Designing a minibinder for a DUF3920 family protein

The surface covered on this target, a DUF3920 family protein from Bacillaceae, combines aromatic side chains on helices, a loop with backbone groups free to hydrogen bond, and scattered charges. The binder is a 66-residue helical protein that reaches this surface with its N-terminal loop and three helices.

Target sequence: MSLSQVLQKRIIFHQYKNWYVLDDEFYWDIKTLYNTIFKYLDSNFNIPVIFCSIRQANKIICDLGDEEDEYLRFASGIYWRELKIIFIFRFSEYIPLIETLFHEFRHVMQDFNPDFRHHFECDKKLPYLERTTEIDAFQFAKEKTNEYLASESYKKVDL

Starting binder: FIFNPELVKAMGGPDKFMEFLRFFESLPPEERRRLLEELDEFLERGGTPAEFEEFFAEAREEVRRR

The two are predicted to dock like this:
């Protein structure tokens, strides 16, 4: 079953390109958020992004033929590498949302880089905090979020 | 993945969250599931960070006794 077929069964409150909002508590402008993220990433990735609850994500993952994961409960979002999908579970605060999106797109960058991809398999044996893929993604997300904040700070001062 | 900030706050901050995650990862699968059920019950009660410290201490002690 394709993602397209799976999503036809769901209520989509908002959509912009391949970003889908399945939760009516998402109140941000999805187009603005999309353009902000890709402004700071310097690349375009055609990875679907789904804003939903953990329960909805687990159902989608199962419908696509994969198995749910106990770690989802700890996450604000996740890049599901086997399915090439980003799920975002926490979006009440804008800056944390931005940071989560940068983190998960860094995993997309890692996945599409042959020199980095091998770390995903090696990292499975390590505690979460010791995983090279996570250390790199945390640092990237912090740096990009700081770039966003520096730009936003400047704009507010000018106002 | 980025950690859930509401969960981090409920646990009393990033350092406590990291300690809990390391503890969780040290457990066999059946104990992980049990701990998550207990955590869910704690969160439904609306527990404070101070109450989380007591919850976490008891969880660690239970594992030690086994």
């Amino acid at each position: 079953m394709s993602l397209s077929q799976v999503l036809q069964k769901r209520i989509i409150f908002h959509q912009y390109k391949n970003w889908y909002v399945l939760d009516d508590e998402f109140y941000w402008d999805i187009k603005t958020l999309y353009n902000t993220i890709f402004k700071y990433l310097d690349s375009n990735f055609n990875i679907p992004v789904i804003f939903c609850s953990i329960r909805q994500a687990n159902k989608i993952i199962c419908d696509l033929g994969d198995e749910e994961d106990e770690y989802l409960r700890f996450a604000s979002g996740i890049y599901w590498r086997e399915l090439k999908i980003i799920f975002i579970f926490r979006f009440s605060e804008y800056i944390p949302l931005i940071e989560t999106l940068f983190h998960e797109f860094r995993h997309v960058m890692q996945d599409f880089n042959p020199d980095f991809r091998h770390h995903f398999e090696c990292d499975k044996k390590l505690p979460y905090l010791e995983r090279t893929t996570e250390i790199d993604a945390f640092q990237f997300a912090k740096e990009k979020t700081n770039e966003y904040l520096a730009s936003e700070s400047y704009k507010k001062v000018d106002l | 993945f980025i950690f859930n900030p509401e969960l981090v706050k409920a646990m009393g901050g990033p350092d406590k969250f990291m300690e809990f995650l390391r503890f969780f990862e040290s457990l066999p699968p059946e104990e992980r599931r049990r701990l998550l059920e207990e955590l869910d019950e704690f969160l439904e009660r609306g527990g404070t960070p101070a109450e989380f410290e007591e919850f976490f201490a008891e969880a660690r002690e239970e594992v030690r006794r086994r």

The binder's loop lies against target Ser76 and His103, while its helices gather around target Tyr71 and Phe74. Here, residues numbered up to 66 are the binder's, and higher numbers are the target's. All structures and outcomes come from computation, with none measured in the laboratory. Each trial alters the current lead, initially the starting binder.

1. Phe3Glu, Glu6Arg, Leu7Met and Asp40Leu come together. Phe3 rests on target Tyr128 and Phe138, Leu7 touches Phe74, and Glu6 and Asp40 form salt bridges with Arg90 and Arg73, respectively. The variant scores far below the current lead. It cannot be placed reliably on the target, so blaming lost charge pairing or packing is only conjecture.

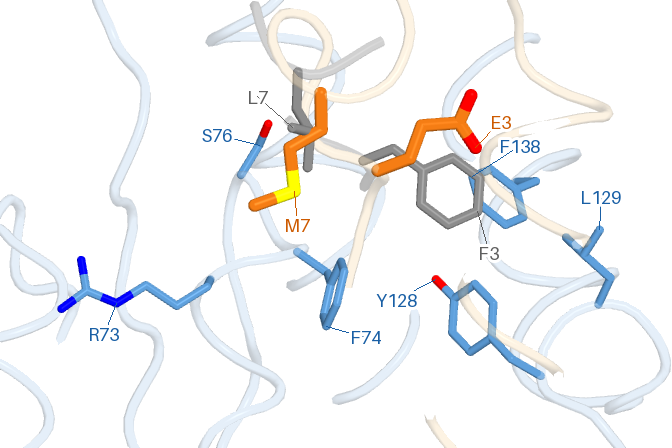
Phe3Glu and Leu7Met near target Phe74, Tyr128 and Phe138, with old side chains gray, new ones orange and target residues blue. Dashes in these pictures mark polar contacts in a single prediction; the text follows the consensus of the predictions, so the two can differ.

2. Ile2His alters a loop residue that pairs backbones with target Ser76 and lies against Glu99, Thr100 and His103, while Arg33Lys alters one with no lasting contact. This design scores above the current lead, and both changes are kept. His2 retains those partners, reaches Phe138 and adds backbone hydrogen bonds to Ser76 and Glu104. Lys33 remains unengaged, so a better seated loop is the likelier cause.

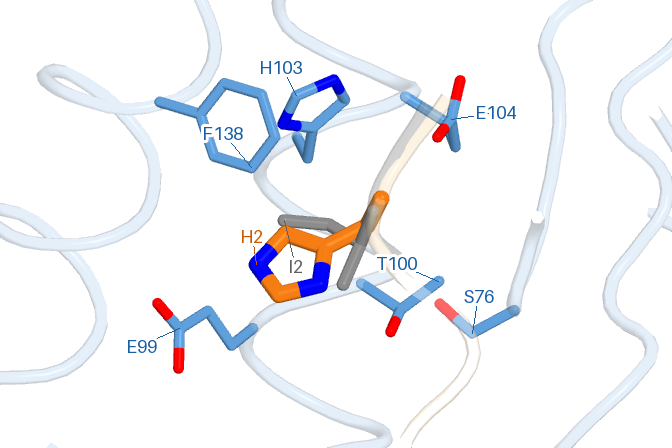
Ile2His beside target Ser76, Thr100, His103 and Glu104.

3. The changes are Leu21Tyr, Glu25Phe, Leu36Met and Asp40Glu. Leu21 touches target Tyr71, Phe74, Tyr128 and Leu129, Glu25 hydrogen bonds to Tyr71 and the Tyr128 backbone, and Leu36 and Asp40 meet Arg73. The result scores below the current lead. Met36 and Glu40 preserve their contacts, but Tyr21 and Phe25 both let go of Tyr128. A phenylalanine side chain cannot replace glutamate's hydrogen bonds, which may contribute.

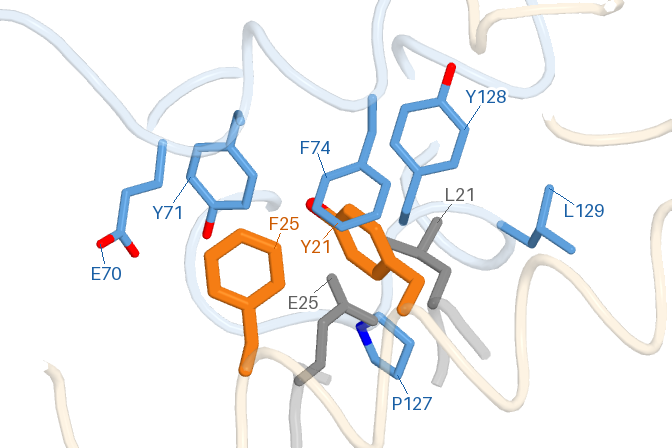
Glu25Phe and Leu21Tyr with target Tyr71, Phe74 and Tyr128.

4. Met18Gln and Phe20Lys replace helix 2 residues that contact target Leu129 and Phe74, respectively. The pair scores below the current lead. Gln18 gains a hydrogen bond to the Tyr128 backbone, but Lys20 leaves Phe74, as does binder Phe1. Uncovering that ring probably costs more than the new bond returns.

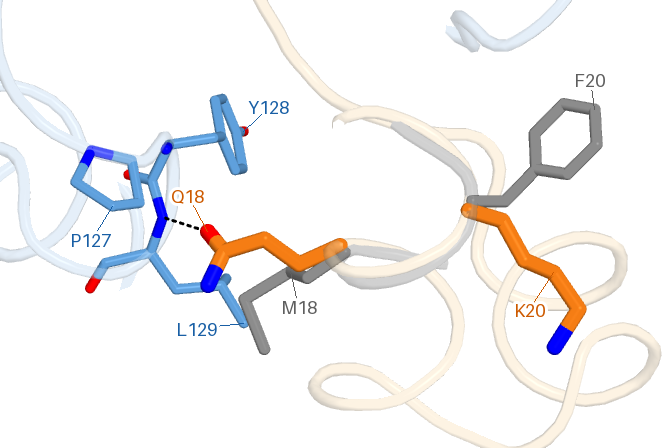
Met18Gln and Phe20Lys, with the old binder overlaid on the new pose, and target Pro127, Tyr128 and Leu129.

5. Phe3His, Phe17Tyr, Leu21Phe and Phe24Val are combined. Phe3 now touches target Leu129 and Phe138, and the other three surround Phe74. Together they score below the current lead. Tyr17 hydrogen bonds to the Phe74 backbone, but His3 and Phe21 lose Leu129, and the small Val24 only grazes Tyr71 and Phe74. Thinner hydrophobic packing is a plausible cause.

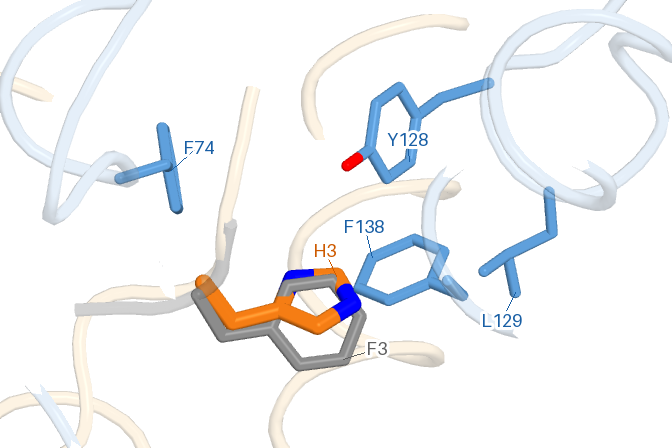
Phe3His near target Tyr128, Leu129 and Phe138.

6. Phe3Pro and Met18Arg replace residues that both touch target Leu129, with Phe3 also meeting Phe138. Scoring above the current lead, this variant takes its place. Pro3 keeps Phe138 and the backbone bond to Ser76, Arg18 stays on Leu129, and His2 gains hydrogen bonds to Ser76 and the Gly77 backbone. Proline may stiffen the loop in a suitable shape, although its effect is not separated from that of Arg18.

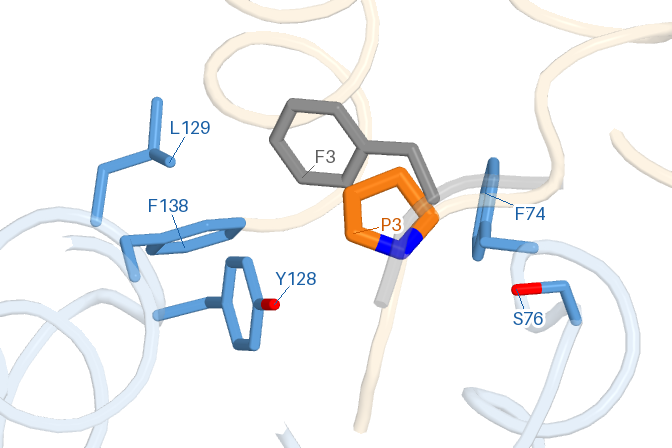
Phe3Pro with target Ser76, Leu129 and Phe138.

7. This trial makes His2Asn, Pro3Glu, Arg22Lys and Glu25Ser. His2 and Pro3 hold target Ser76, Arg22 has no regular partner, and Glu25 links Tyr71, Pro127 and Tyr128. The design scores far below the current lead. Asn2 bonds to Thr100 but loses Gly77, Glu3 loses Ser76, and the short Ser25 reaches only Tyr71. Loop and helix seem to loosen together.

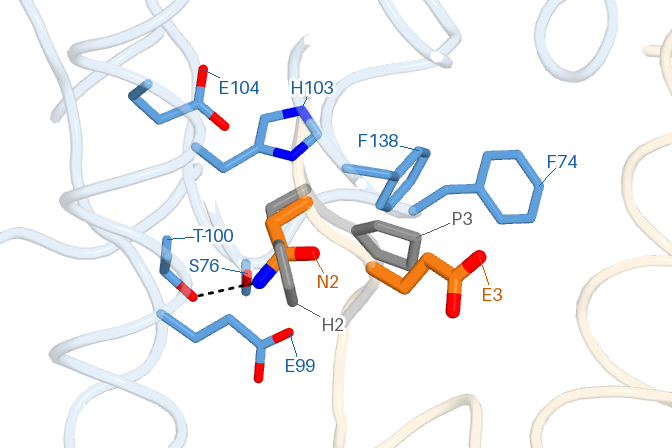
His2Asn and Pro3Glu among target Ser76, Thr100, His103 and Phe138.

8. His2Thr and Glu25Asp shorten the residues lying against target His103 and Pro127, respectively. The outcome is a score below the current lead. Thr2 keeps the backbone pairing and bonds to Glu104 but leaves His103, while Asp25 holds Tyr71 without reaching Pro127 or the Tyr128 backbone. Polarity may not be enough when a side chain is too short.

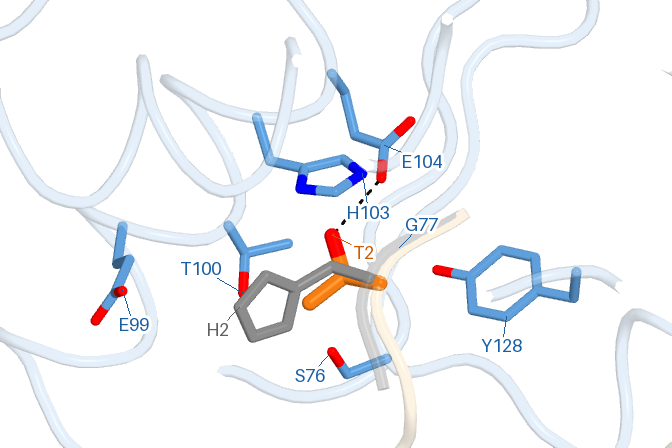
His2Thr beside target Ser76, Gly77, His103 and Glu104.

9. Asn4Ser and Phe20Thr follow. Asn4 pairs backbones with target Phe74 and touches Ala75, Ser76 and Arg90, while Phe20 leans on Phe74. This variant scores below the current lead. Ser4 gives up Ser76 and Arg90, Thr20 makes no lasting contact, and Glu25 loses its bond to Tyr71. The smaller side chains probably fill the interface less well.

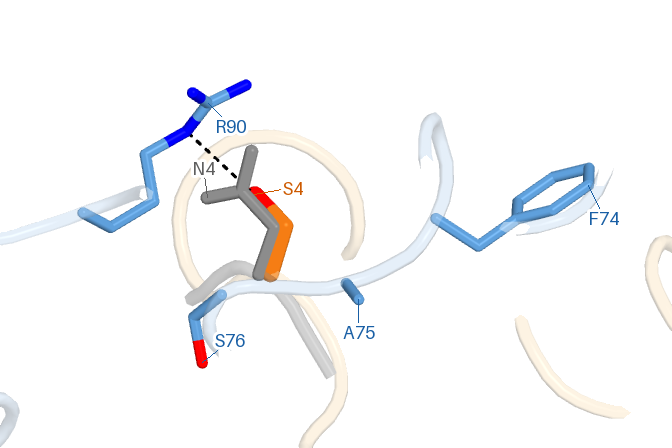
Asn4Ser with target Phe74, Ala75, Ser76 and Arg90.

10. Asn4Asp puts a charge on the residue next to target Arg90, and Lys9Arg alters a helix 1 position with no regular partner. The design scores above the current lead, so both carry forward. Asp4 keeps asparagine's contacts and adds a salt bridge to Arg90, while Arg9 pairs with Glu93. Better charge matching likely helps, through either change or both.

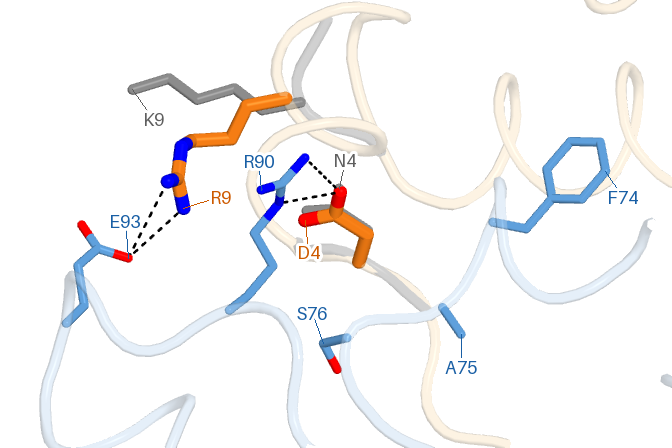
Asn4Asp and Lys9Arg with target Arg90 and Glu93.

11. Ala10Lys, Pro14Trp, Phe17Tyr and Arg18Tyr come together. Ala10 and Pro14 have no persistent contacts, Phe17 touches target Phe74, and Arg18 touches Leu129. The combination scores above the current lead and replaces it. Tyr17 adds a hydrogen bond to the Phe74 backbone, and Tyr18 covers both Tyr128 and Leu129. Lys10 and Trp14 stay unengaged, Arg22 pairs with Glu130, and Arg9 loses Glu93. The tyrosines are plausible contributors, though Tyr17 was not enough to lift trial 5.

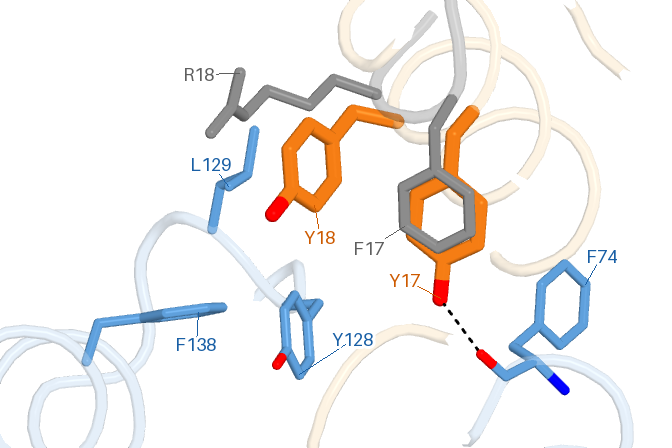
Arg18Tyr and Phe17Tyr near target Phe74, Tyr128 and Leu129.

12. The changes are Phe20Gly, Arg22Tyr, Phe24Tyr and Leu36Phe. Arg22 pairs with target Glu130, and the others border Phe74. The result scores far below the current lead. Tyr22 and Tyr24 find new hydrogen bonds and Phe36 keeps leucine's partners, but Gly20 hardly meets Phe74, the Glu130 bridge disappears, and Glu25 loses its bond to Tyr128. Beyond these losses, glycine may destabilize helix 2.

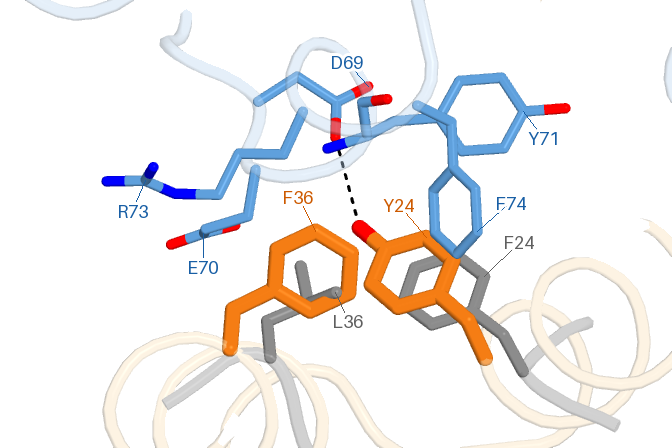
Phe24Tyr and Leu36Phe with target Asp69, Tyr71, Arg73 and Phe74.

13. His2Glu and Tyr17Phe accompany Glu37Arg and Glu38Arg. His2 bonds to target Ser76 and Tyr17 to the Phe74 backbone, while neither glutamate has a stable contact. This set scores below the current lead. Glu2 bonds to His103 but sits close to the similarly charged Glu99, Phe17 lacks the bonding hydroxyl, and the arginines find no partner. Repulsion and the lost bond could each contribute.

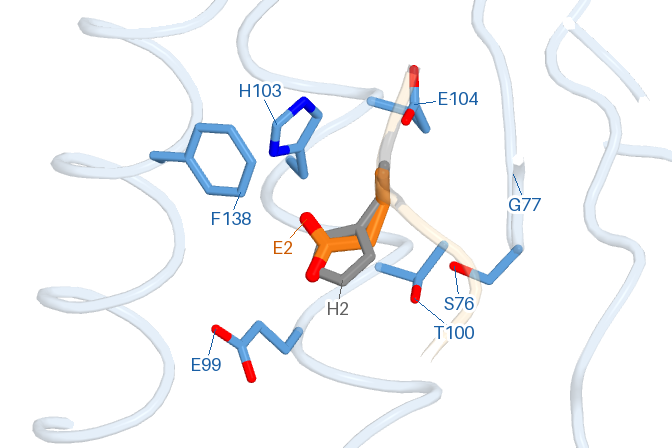
His2Glu among target Ser76, Glu99, His103 and Glu104.

14. Tyr18Pro replaces the ring on target Tyr128 and Leu129, and Phe24Gln the ring on Glu70, Tyr71 and Phe74. The score falls far below that of the current lead. Pro18 retains only Leu129, Gln24 loses Glu70, and binder Glu6 parts from Arg90. Reduced aromatic packing is a likely cause, and proline may also distort the helix.

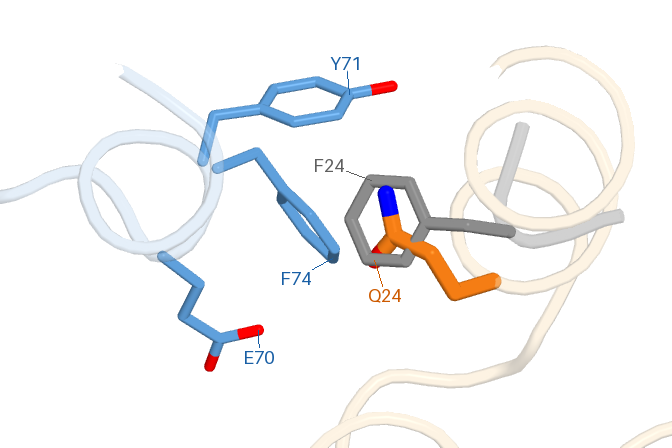
Phe24Gln beside target Glu70, Tyr71 and Phe74.

15. Glu6Asp, Tyr17Gln, Leu21Ile and Leu43Phe are tried together. Glu6 engages target Arg90 and Ser92, Tyr17 and Leu21 flank Phe74, and Leu43 brushes Arg73. They score far below the current lead. Asp6 keeps only the salt bridge, Gln17 scarcely reaches Phe74, Ile21 loses Tyr128, and Phe43 has no firm contact. A looser fit of helix 2 against the target's rings may explain the drop.

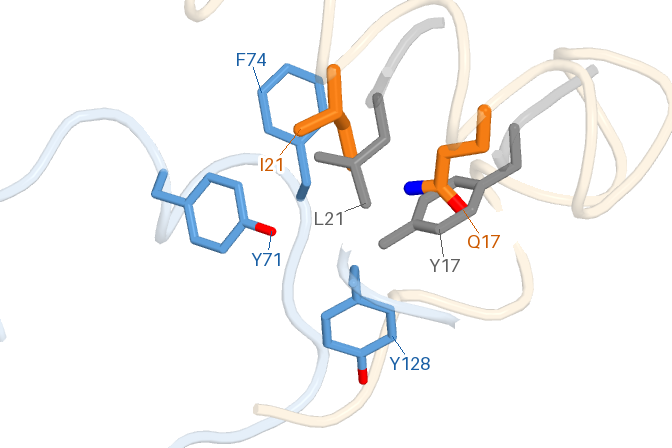
Leu21Ile and Tyr17Gln with target Tyr71, Phe74 and Tyr128.

16. This trial makes Glu6Tyr, Leu7Ala, Arg32Asp and Leu36Ala. Glu6 pairs with target Arg90, both leucines touch Phe74, and Arg32 skims Glu70 and Tyr71. The variant scores below the current lead. Tyr6 rests on Arg90 without a salt bridge, neither alanine reaches Phe74, and Asp32 just brushes Glu70. Lost charge pairing and packing probably both matter.

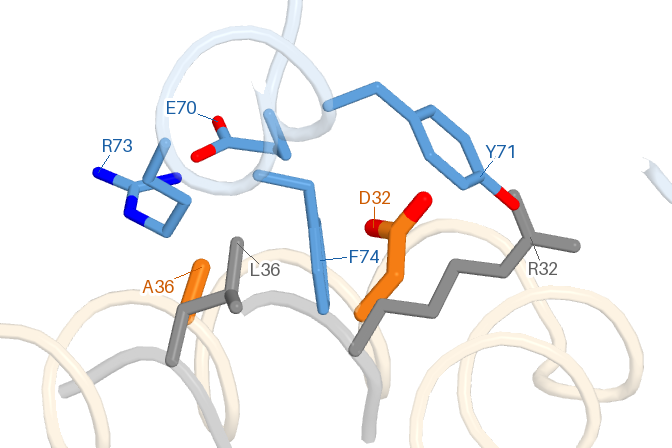
Leu36Ala and Arg32Asp near target Glu70, Arg73 and Phe74.

The best design overall comes from trial 11 and scores far above the starting binder, with a confidently predicted interface. It carries Ile2His, Phe3Pro, Asn4Asp, Lys9Arg, Ala10Lys, Pro14Trp, Phe17Tyr, Met18Tyr and Arg33Lys.

Final binder: FHPDPELVRKMGGWDKYYEFLRFFESLPPEERKRLLEELDEFLERGGTPAEFEEFFAEAREEVRRR

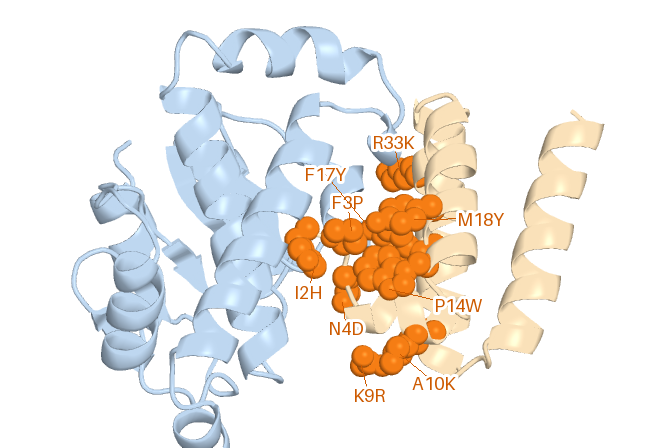
The whole final complex, with the target pale blue, the binder pale orange and side chains that differ from the start as orange spheres.

The predictions favor a binder whose N-terminal loop hydrogen bonds along the target backbone between Phe74 and Gly77. In that loop, Phe1 sits among the target's aromatic rings, His2 combines packing with polar bonds, and Pro3 meets Tyr128 and Phe138. Acidic residues at binder positions 4 and 6 complement target Arg90, as Asp40 does Arg73 and Arg22 does Glu130.

On the helices, they favor enclosing target Phe74 with the large side chains of Leu7, Tyr17, Phe20, Leu21, Phe24 and Leu36. Tyr18 covers target Tyr128 and Leu129, and Glu25 is long enough to bond to both Tyr71 and the Tyr128 backbone. They argue against small or nonaromatic polar replacements around Phe74, acids at positions 2 and 3, a shorter or nonpolar residue at 25, and glycine or proline within helix 2. Because every trial combines changes, each of these preferences remains an inference.